The target was the helix-turn-helix type 11 domain-containing protein from Sphingobacteriia.

Target sequence: MVSANAHGISKFNGCQMKLLEQIERINRLHELIKHRRTGTPSQLAQRLNLSTSMVYKLIDELKLREAPIVYSRQMGTYFYSRSFQMKISIDFKTLTEEEMQG

Starting minibinder sequence: PRGFLAIFARRILRAAAPDAPPGERTRVTITWTVETEDGPRTETVTYVVYRNPRDPDEVIIERLPQ

Predicted starting complex, target first:
């Protein structure tokens, strides 16, 4: 392992993103798809304050988790082709105290 | 949920490494809930994140078994 931020592991959007902000962004993306309100990929990127490249990566990540995402050129939006619900949450605990819990 | 964790979450976990002495461990639990035909399905992945005591600029992430 290199001692610096190697292999192109760069900070998200040029700054360090909090995990909670990322989870909320993914949950917001889910709600936009569910309600067919994402817009085109570039419009969605603007709404999420992301690059278009990152939007594609997030869509791919959701598809890997079995989200049935389809893009409609006619409607200019992503949508779910079947009913789909999801939510992501995250928790932090310091392990020095957690050693006693398992 | 390997795809999310293999590509995206590792970058996020490295950025969220705790500001603690090198070697001190923080448990990070990510919960993903998906509605299925058989009702809600919850998947949980737990990581331990710490700075390498021999190289404090290096962040180490270990996935705990599920």
């Amino acid at each position: 392992m290199v001692s610096a931020n190697a292999h192109g592991i760069s900070k998200f959007n040029g700054c360090q993103m909090k995990l909670l902000e990322q989870i909320e962004r993914i949950n917001r993306l889910h709600e936009l798809i569910k309600h067919r309100r994402t817009g085109t990929p570039s419009q969605l990127a603007q709404r999420l304050n992301l690059s278009t490249s990152m939007v594609y990566k997030l869509i791919d990540e959701l598809k890997l988790r079995e989200a049935p995402i389809v893009y409609s050129r006619q409607m200019g939006t992503y949508f779910y082709s079947r009913s789909f619900q999801m939510k992501i949450s995250i928790d932090f605990k310091t392990l020095t105290e957690e050693e006693m819990q398992g | 949920p390997r795809g999310f964790l293999a590509i995206f979450a590792r970058r996020i976990l490295r950025a969220a490494a705790p500001d603690a002495p090198p070697g001190e461990r923080t448990r990070v639990t990510i919960t993903w809930t998906v509605e299925t035909e058989d009702g809600p399905r919850t998947e949980t992945v737990t990581y331990v994140v710490y700075r390498n005591p021999r190289d404090p600029d290096e962040v180490i992430i270990e996935r705990l078994p599920q």

All structures and binding outcomes described here were computed, and none was measured.

The first variant combined p.Pro1Glu, p.Gly3Glu, p.Trp32Tyr and p.Asp55His, and was expected to bind more weakly than the starting sequence. Binder position 32 lay in the first strand and the others in loops. Neither design could be placed reliably on the target, so no contact explained the decline.

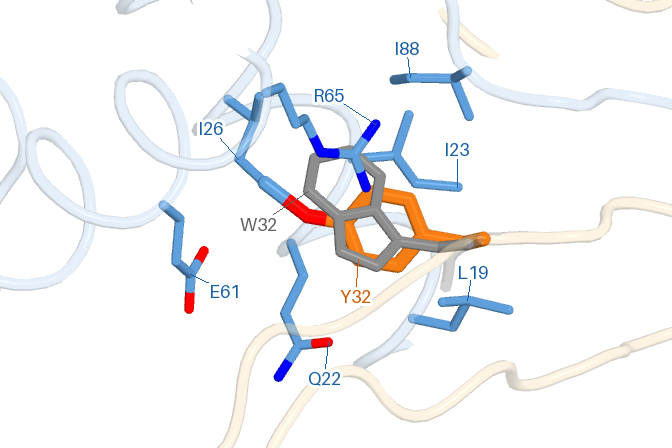
Close-up of p.Trp32Tyr with the old binder overlaid on the new pose, showing the old side chain in gray, the new in orange and target residues, including Ile26, Arg65 and Ile88, in blue. The close-ups each come from a single predicted structure, whose polar contacts are dashed; only those that persist from model to model count as bonds in the text.

The replacements p.Pro1Gln, at the binder's N terminus, and p.Arg14Ala, in its helix, together lowered predicted affinity. The binding mode again remained uncertain, leaving the cause unknown, and the starting design stayed the parent sequence.

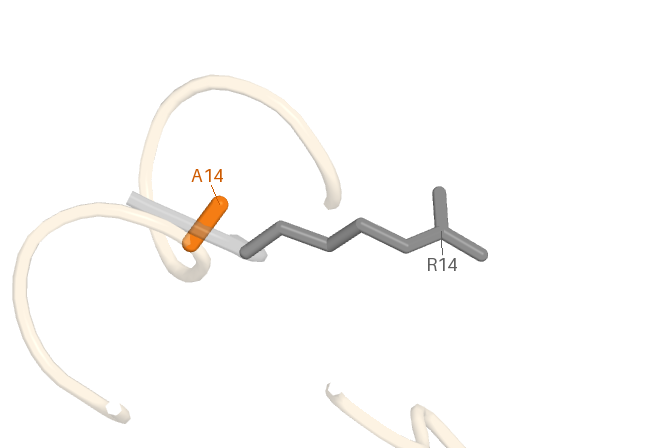
Close-up of p.Arg14Ala with the old binder overlaid on the new pose and no target residue near enough to draw.

Introduced together, p.Ile12Leu, p.Thr26Glu, p.Arg27Gln and p.Asp38Arg produced a large gain in predicted binding. A defined pose emerged, with Leu12 of the binder helix against target Gln22. In the first strand, binder Glu26 hydrogen-bonded to target Gln16 and Thr94, while binder Gln27 paired its backbone with target Lys93 and lay against Leu95. Binder loop residue Arg38 made no consistent contact. Removing a positive charge beside target Lys93 may have helped, but no replacement was tested alone. This variant became the parent sequence.

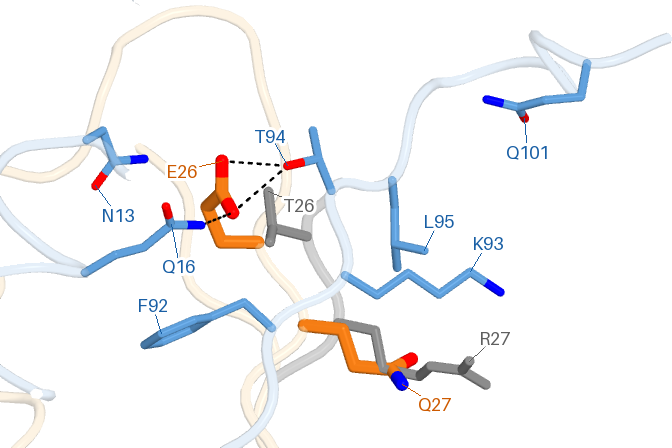
Close-up of p.Arg27Gln and p.Thr26Glu with target residues including Gln16, Lys93, Thr94 and Leu95.

The p.Thr29Trp replacement was predicted to weaken binding greatly. Binder Thr29, in the first strand, had formed a backbone hydrogen bond with target Asp91, whereas the variant had no reliable pose. Exchanging a small, strand-favoring residue for a bulky indole may have disturbed the pairing of binder and target strands.

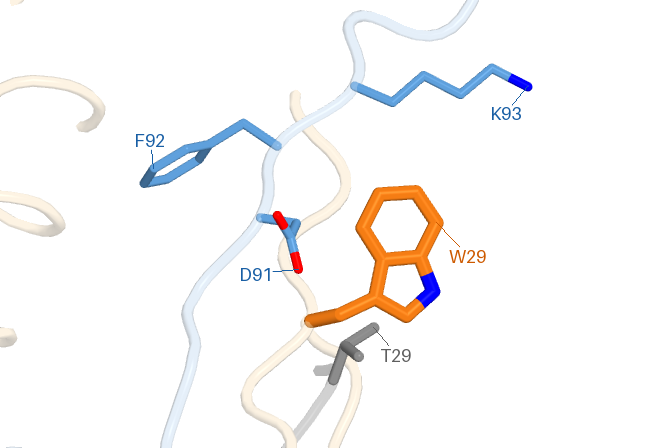
Close-up of p.Thr29Trp with target Asp91, Phe92 and Lys93.

For p.Trp32Met, binding was expected to be weaker than that of the parent sequence. Binder Trp32 had rested against target Leu62, Arg65, Met86 and Ile88, and methionine kept all but Leu62. The pose shifted, giving binder Phe4 and Leu5 new contacts, but the flexible side chain probably filled this largely nonpolar site less well than the broad ring.

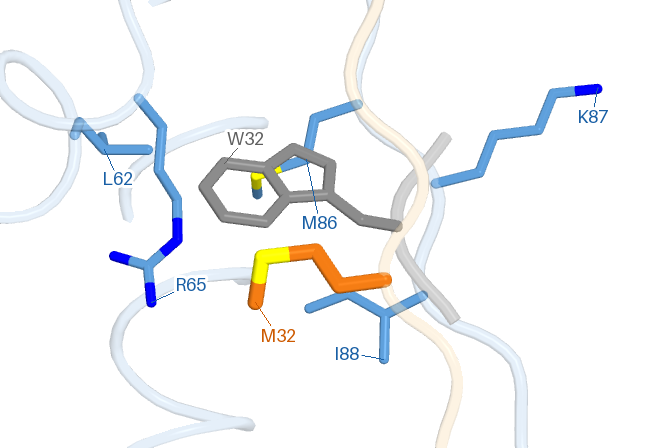
Close-up of p.Trp32Met with target Leu62, Arg65, Met86, Lys87 and Ile88.

The combination of p.Leu13Phe, p.Asp19Lys, p.Glu26His and p.Glu43Lys sharply lowered computed affinity, and no dependable pose remained. In the parent sequence, binder Leu13 had contacted target Leu19, and binder Glu26 had bonded to target Gln16 and Thr94. Binder Asp19 and Glu43 had formed salt bridges with target Lys18 and Arg65, respectively. Reversing both charges plausibly turned attraction into repulsion, although the individual effects could not be separated.

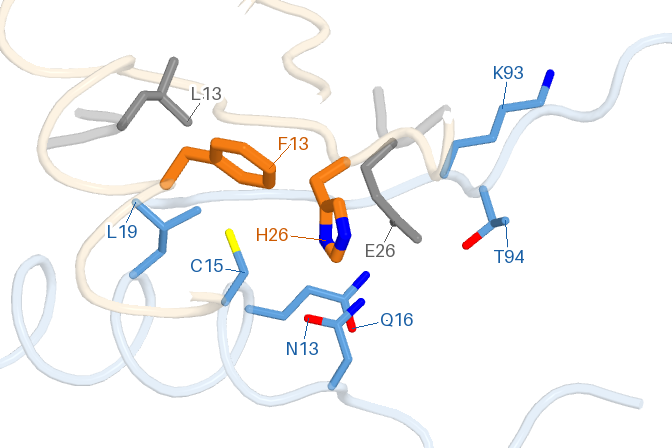
Close-up of p.Glu26His and p.Leu13Phe, with the variant overlaid on the earlier pose and target residues including Gln16, Leu19 and Thr94.

Placed in the binder helix, p.Ala16Ser produced a large loss in modelled binding. Alanine had nestled against target Cys15, Lys18 and Leu19, and serine lost the Leu19 contact. A hydroxyl group is costly to bury and serine favors helices less than alanine, so either property could have contributed.

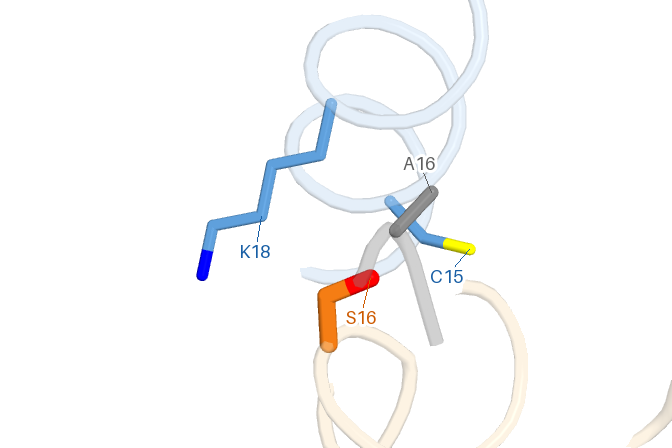
Close-up of p.Ala16Ser with target Cys15 and Lys18, the old binder overlaid on the new pose.

The prediction for p.Glu43Arg, in the binder's second strand, was weaker binding. Glutamate had formed a salt bridge with target Arg65, while arginine found no stable partner. This single replacement suggested that an acidic side chain was useful opposite that positive charge.

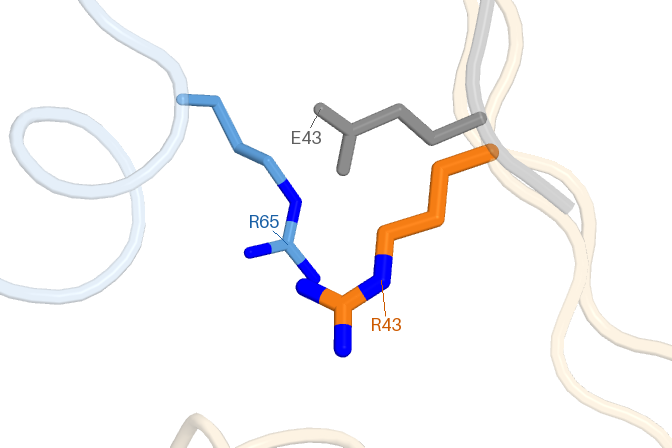
Close-up of p.Glu43Arg with target Arg65.

The p.Thr33Trp variant was expected to bind about as well as the parent sequence and was not carried forward. This first-strand position kept its backbone hydrogen bond with target Lys87, and tryptophan added contacts with target Gln85 and Met86. Bulk was thus tolerated here, unlike at binder position 29, but brought no evident benefit.

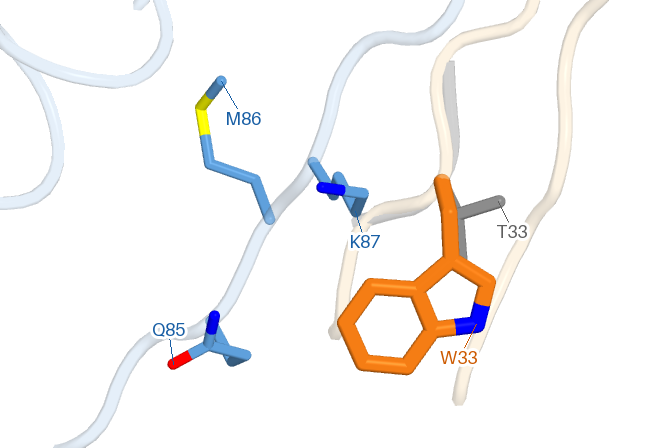
Close-up of p.Thr33Trp with target Gln85, Met86 and Lys87.

Together, p.Glu26Gly and p.Val48Glu lowered predicted affinity substantially. Glycine gave up the hydrogen bonds to target Gln16 and Thr94. In the second strand, binder Val48 had grazed target Leu95, whereas glutamate made no lasting contact. The pose moved, separating binder Val28 from target Ile90. Glycine may have loosened the strand, and a charge may have suited the nearby leucine poorly.

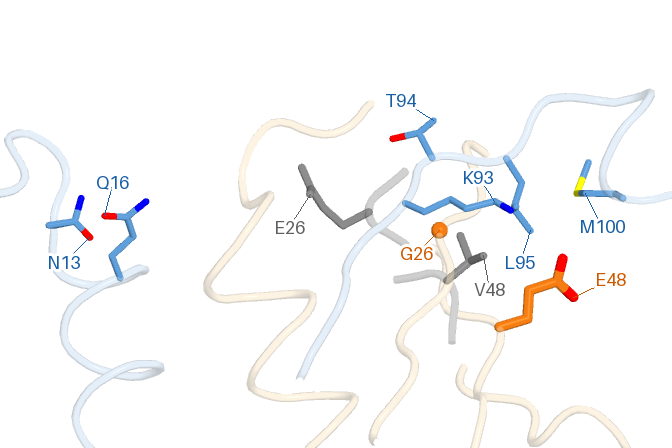
Close-up of p.Glu26Gly and p.Val48Glu with target residues including Gln16, Lys93, Thr94 and Leu95.

Introduced into the loop before the first strand, p.Glu24Trp produced a loss in predicted binding. Glutamate had lain against target Thr94, which tryptophan only brushed. In the shifted pose, binder Phe4 and Leu5 gained contacts, but binder Glu26 lost its packing against target Thr94. The large ring seemed a poor match for this polar spot.

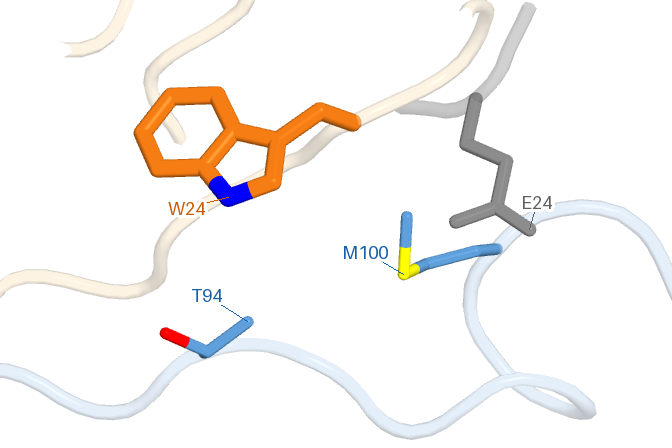
Close-up of p.Glu24Trp with target Thr94 and Met100, the old binder overlaid on the new pose.

The p.Thr36Asp replacement, in the loop after the first strand, was predicted to strengthen binding. Local contacts did not explain this, since threonine had no regular partner and aspartate sat near the like charge of target Glu66. Elsewhere, binder Leu12, Ala15 and Trp32 gained hydrogen bonds involving backbone atoms with target Gln22, Lys18 and Arg65, respectively, while binder Glu35 lost packing against target Gln85. The benefit may therefore have been indirect. This variant became the parent sequence.

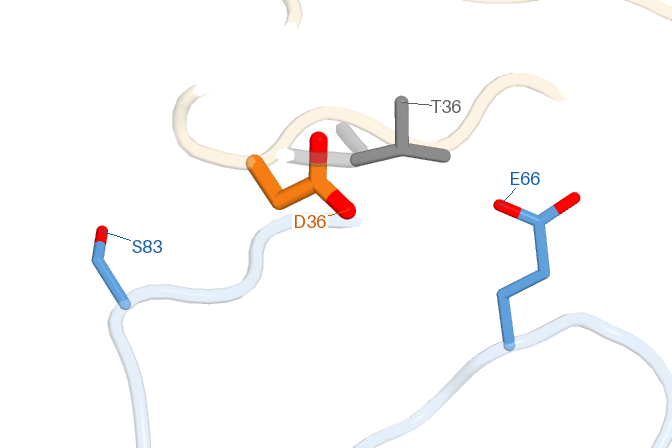
Close-up of p.Thr36Asp with target Glu66 and Ser83.

For the variant carrying p.Gly3Leu and p.Phe4Ser, binding was expected to be stronger than that of the parent sequence. In the binder's N-terminal loop, Gly3 had made no persistent contact, while Phe4 had covered target Glu61, Leu64 and Arg65. Binder Leu3 took over that surface and added backbone hydrogen bonds with target Leu64 and Arg65, leaving binder Ser4 at the margin. Binder Pro1 and Arg2 also engaged the target, although binder Arg11, Trp32 and Val34 lost some contacts. The pair apparently seated the terminus more closely, and both replacements were carried forward.

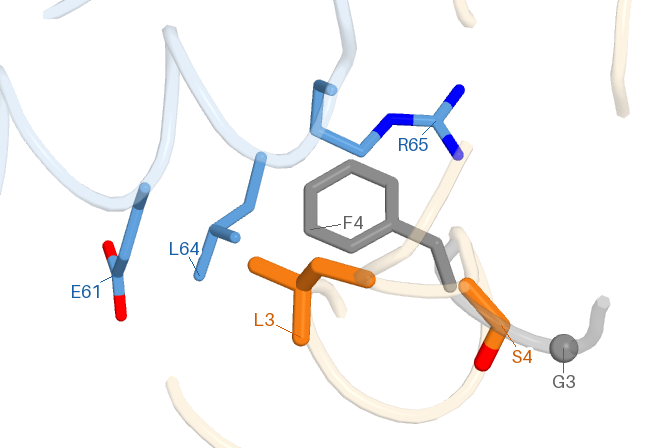
Close-up of p.Gly3Leu and p.Phe4Ser with target Glu61, Leu64 and Arg65, the old binder overlaid on the new pose.

Combining p.Gln27Val with p.Trp32Ile markedly lowered modelled affinity. Valine kept the backbone bond to target Lys93 but no longer packed against it, and isoleucine lost target Leu62 and Ile88. The binder shifted, bringing its Phe8 and Arg11 onto target Phe92 and breaking contacts at its N terminus. The result agreed with a need for a large ring at position 32, although valine may have shared responsibility.

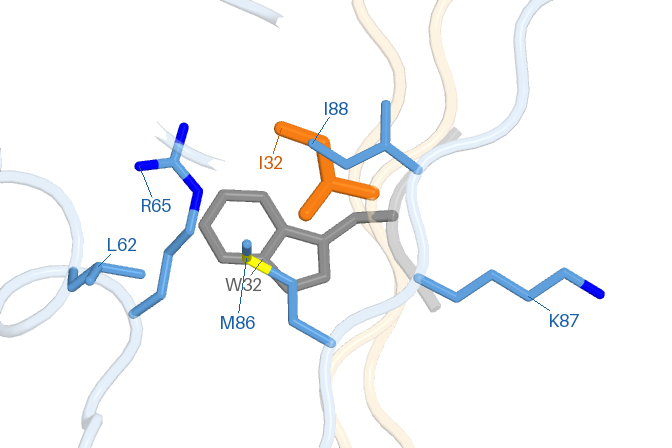
Close-up of p.Trp32Ile with target Leu62, Arg65, Met86, Lys87 and Ile88.

Added to the parent sequence, p.Leu13Ile and p.Ala20Leu produced essentially no net change in predicted binding. In the binder helix, isoleucine preserved the contact with target Leu19. In the following loop, leucine packed against target Cys15, which alanine had scarcely reached. Further contacts appeared, including binder Val28 with target Leu19, but brought no clear advantage, and neither replacement was kept.

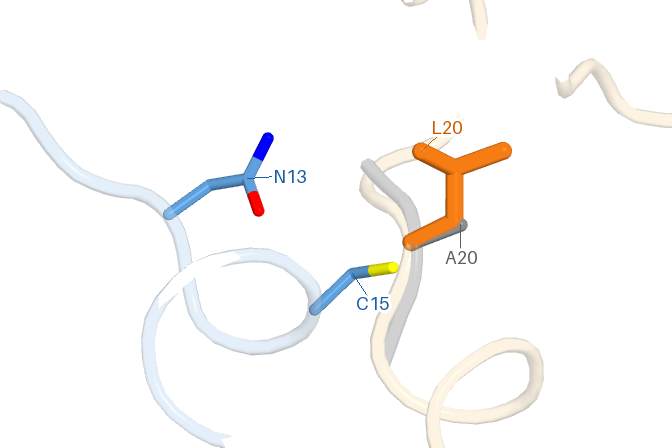
Close-up of p.Ala20Leu with target Asn13 and Cys15.

The p.Ser4His replacement was predicted to weaken binding. Serine had only skimmed target Arg65, and histidine was similarly marginal beside target Leu64 and Arg65. However, binder Pro1 lost its contacts with target Arg65 and Glu66, and binder Arg2 lost its backbone bond with target Leu64. Histidine may therefore have acted by unsettling the neighboring terminus.

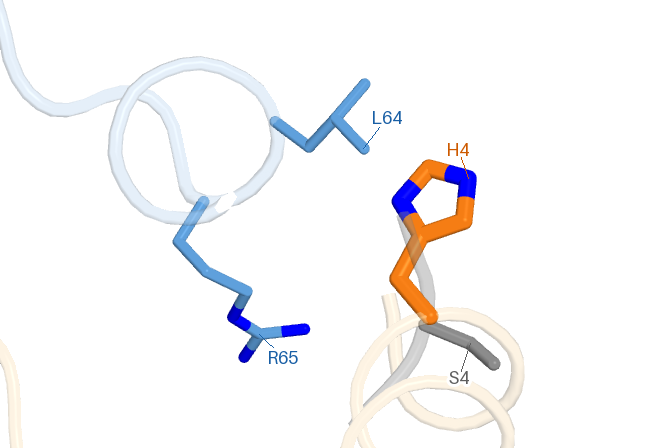
Close-up of p.Ser4His with target Leu64 and Arg65.

For p.Thr31Gln, expected binding was on par with that of the parent sequence, which was retained. Both residues paired the binder's first strand with target Ser89 through the backbone, an interaction that needs no particular side chain. A salt bridge between binder Glu37 and target Arg82 disappeared without apparent cost.

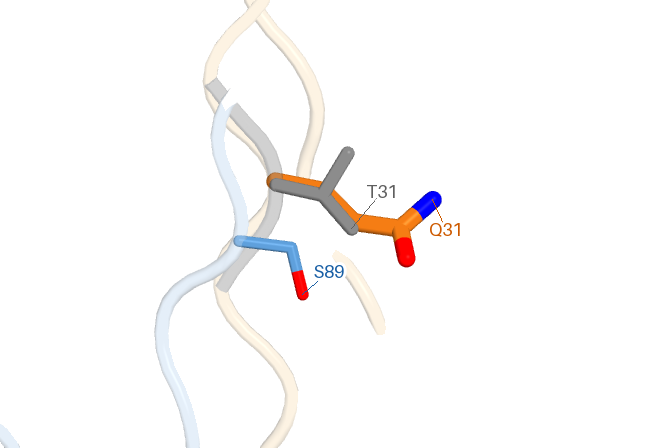
Close-up of p.Thr31Gln with target Ser89.

The best design overall carried p.Gly3Leu, p.Phe4Ser, p.Ile12Leu, p.Thr26Glu, p.Arg27Gln, p.Thr36Asp and p.Asp38Arg. It had a confidently modelled interface and was predicted to bind far better than the starting design.

Final sequence: PRLSLAIFARRLLRAAAPDAPPGEREQVTITWTVEDERGPRTETVTYVVYRNPRDPDEVIIERLPQ

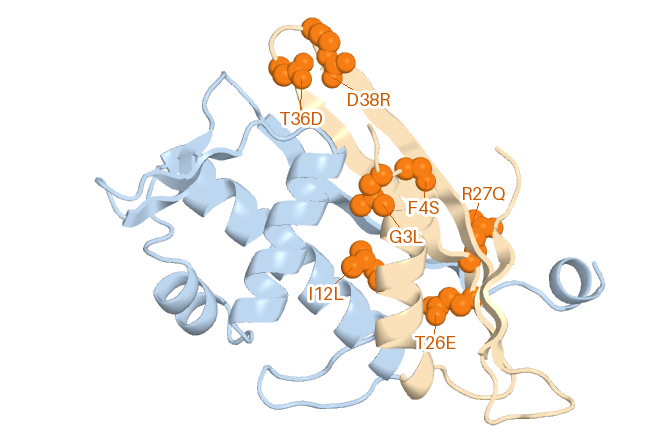
The whole final complex, with the target in pale blue, the binder in pale orange and side chains differing from the start as orange spheres.

Overall, the predictions favored a binder strand that paired through Gln27, Thr29, Thr31, Thr33 and Glu35 with the target backbone from Lys93 to Gln85. On that strand, tryptophan at position 32 reached target Leu62, Arg65, Met86 and Ile88, and Glu26 supplied a hydrogen bond to target Gln16. The binder helix presented nonpolar residues (Phe8, Leu12, Leu13 and a small Ala16) to a surface including target Leu19, Gln22 and Ile26. Acidic residues at binder positions 19 and 43 complemented target Lys18 and Arg65, while arginines at 11, 38 and 41 met target Glu61 or Glu66. Binder Leu3 and Ser4 were favored as a pair, and Asp36 for less clear reasons.

The predictions disfavored smaller residues at binder position 32, serine at 16, tryptophan at 24 or 29, histidine at 4 and a positive charge at 43. Extra contacts at positions 20 and 33 offered no evident gain in predicted binding, which appeared to depend more on preserving strand pairing, close nonpolar fit and complementary charges.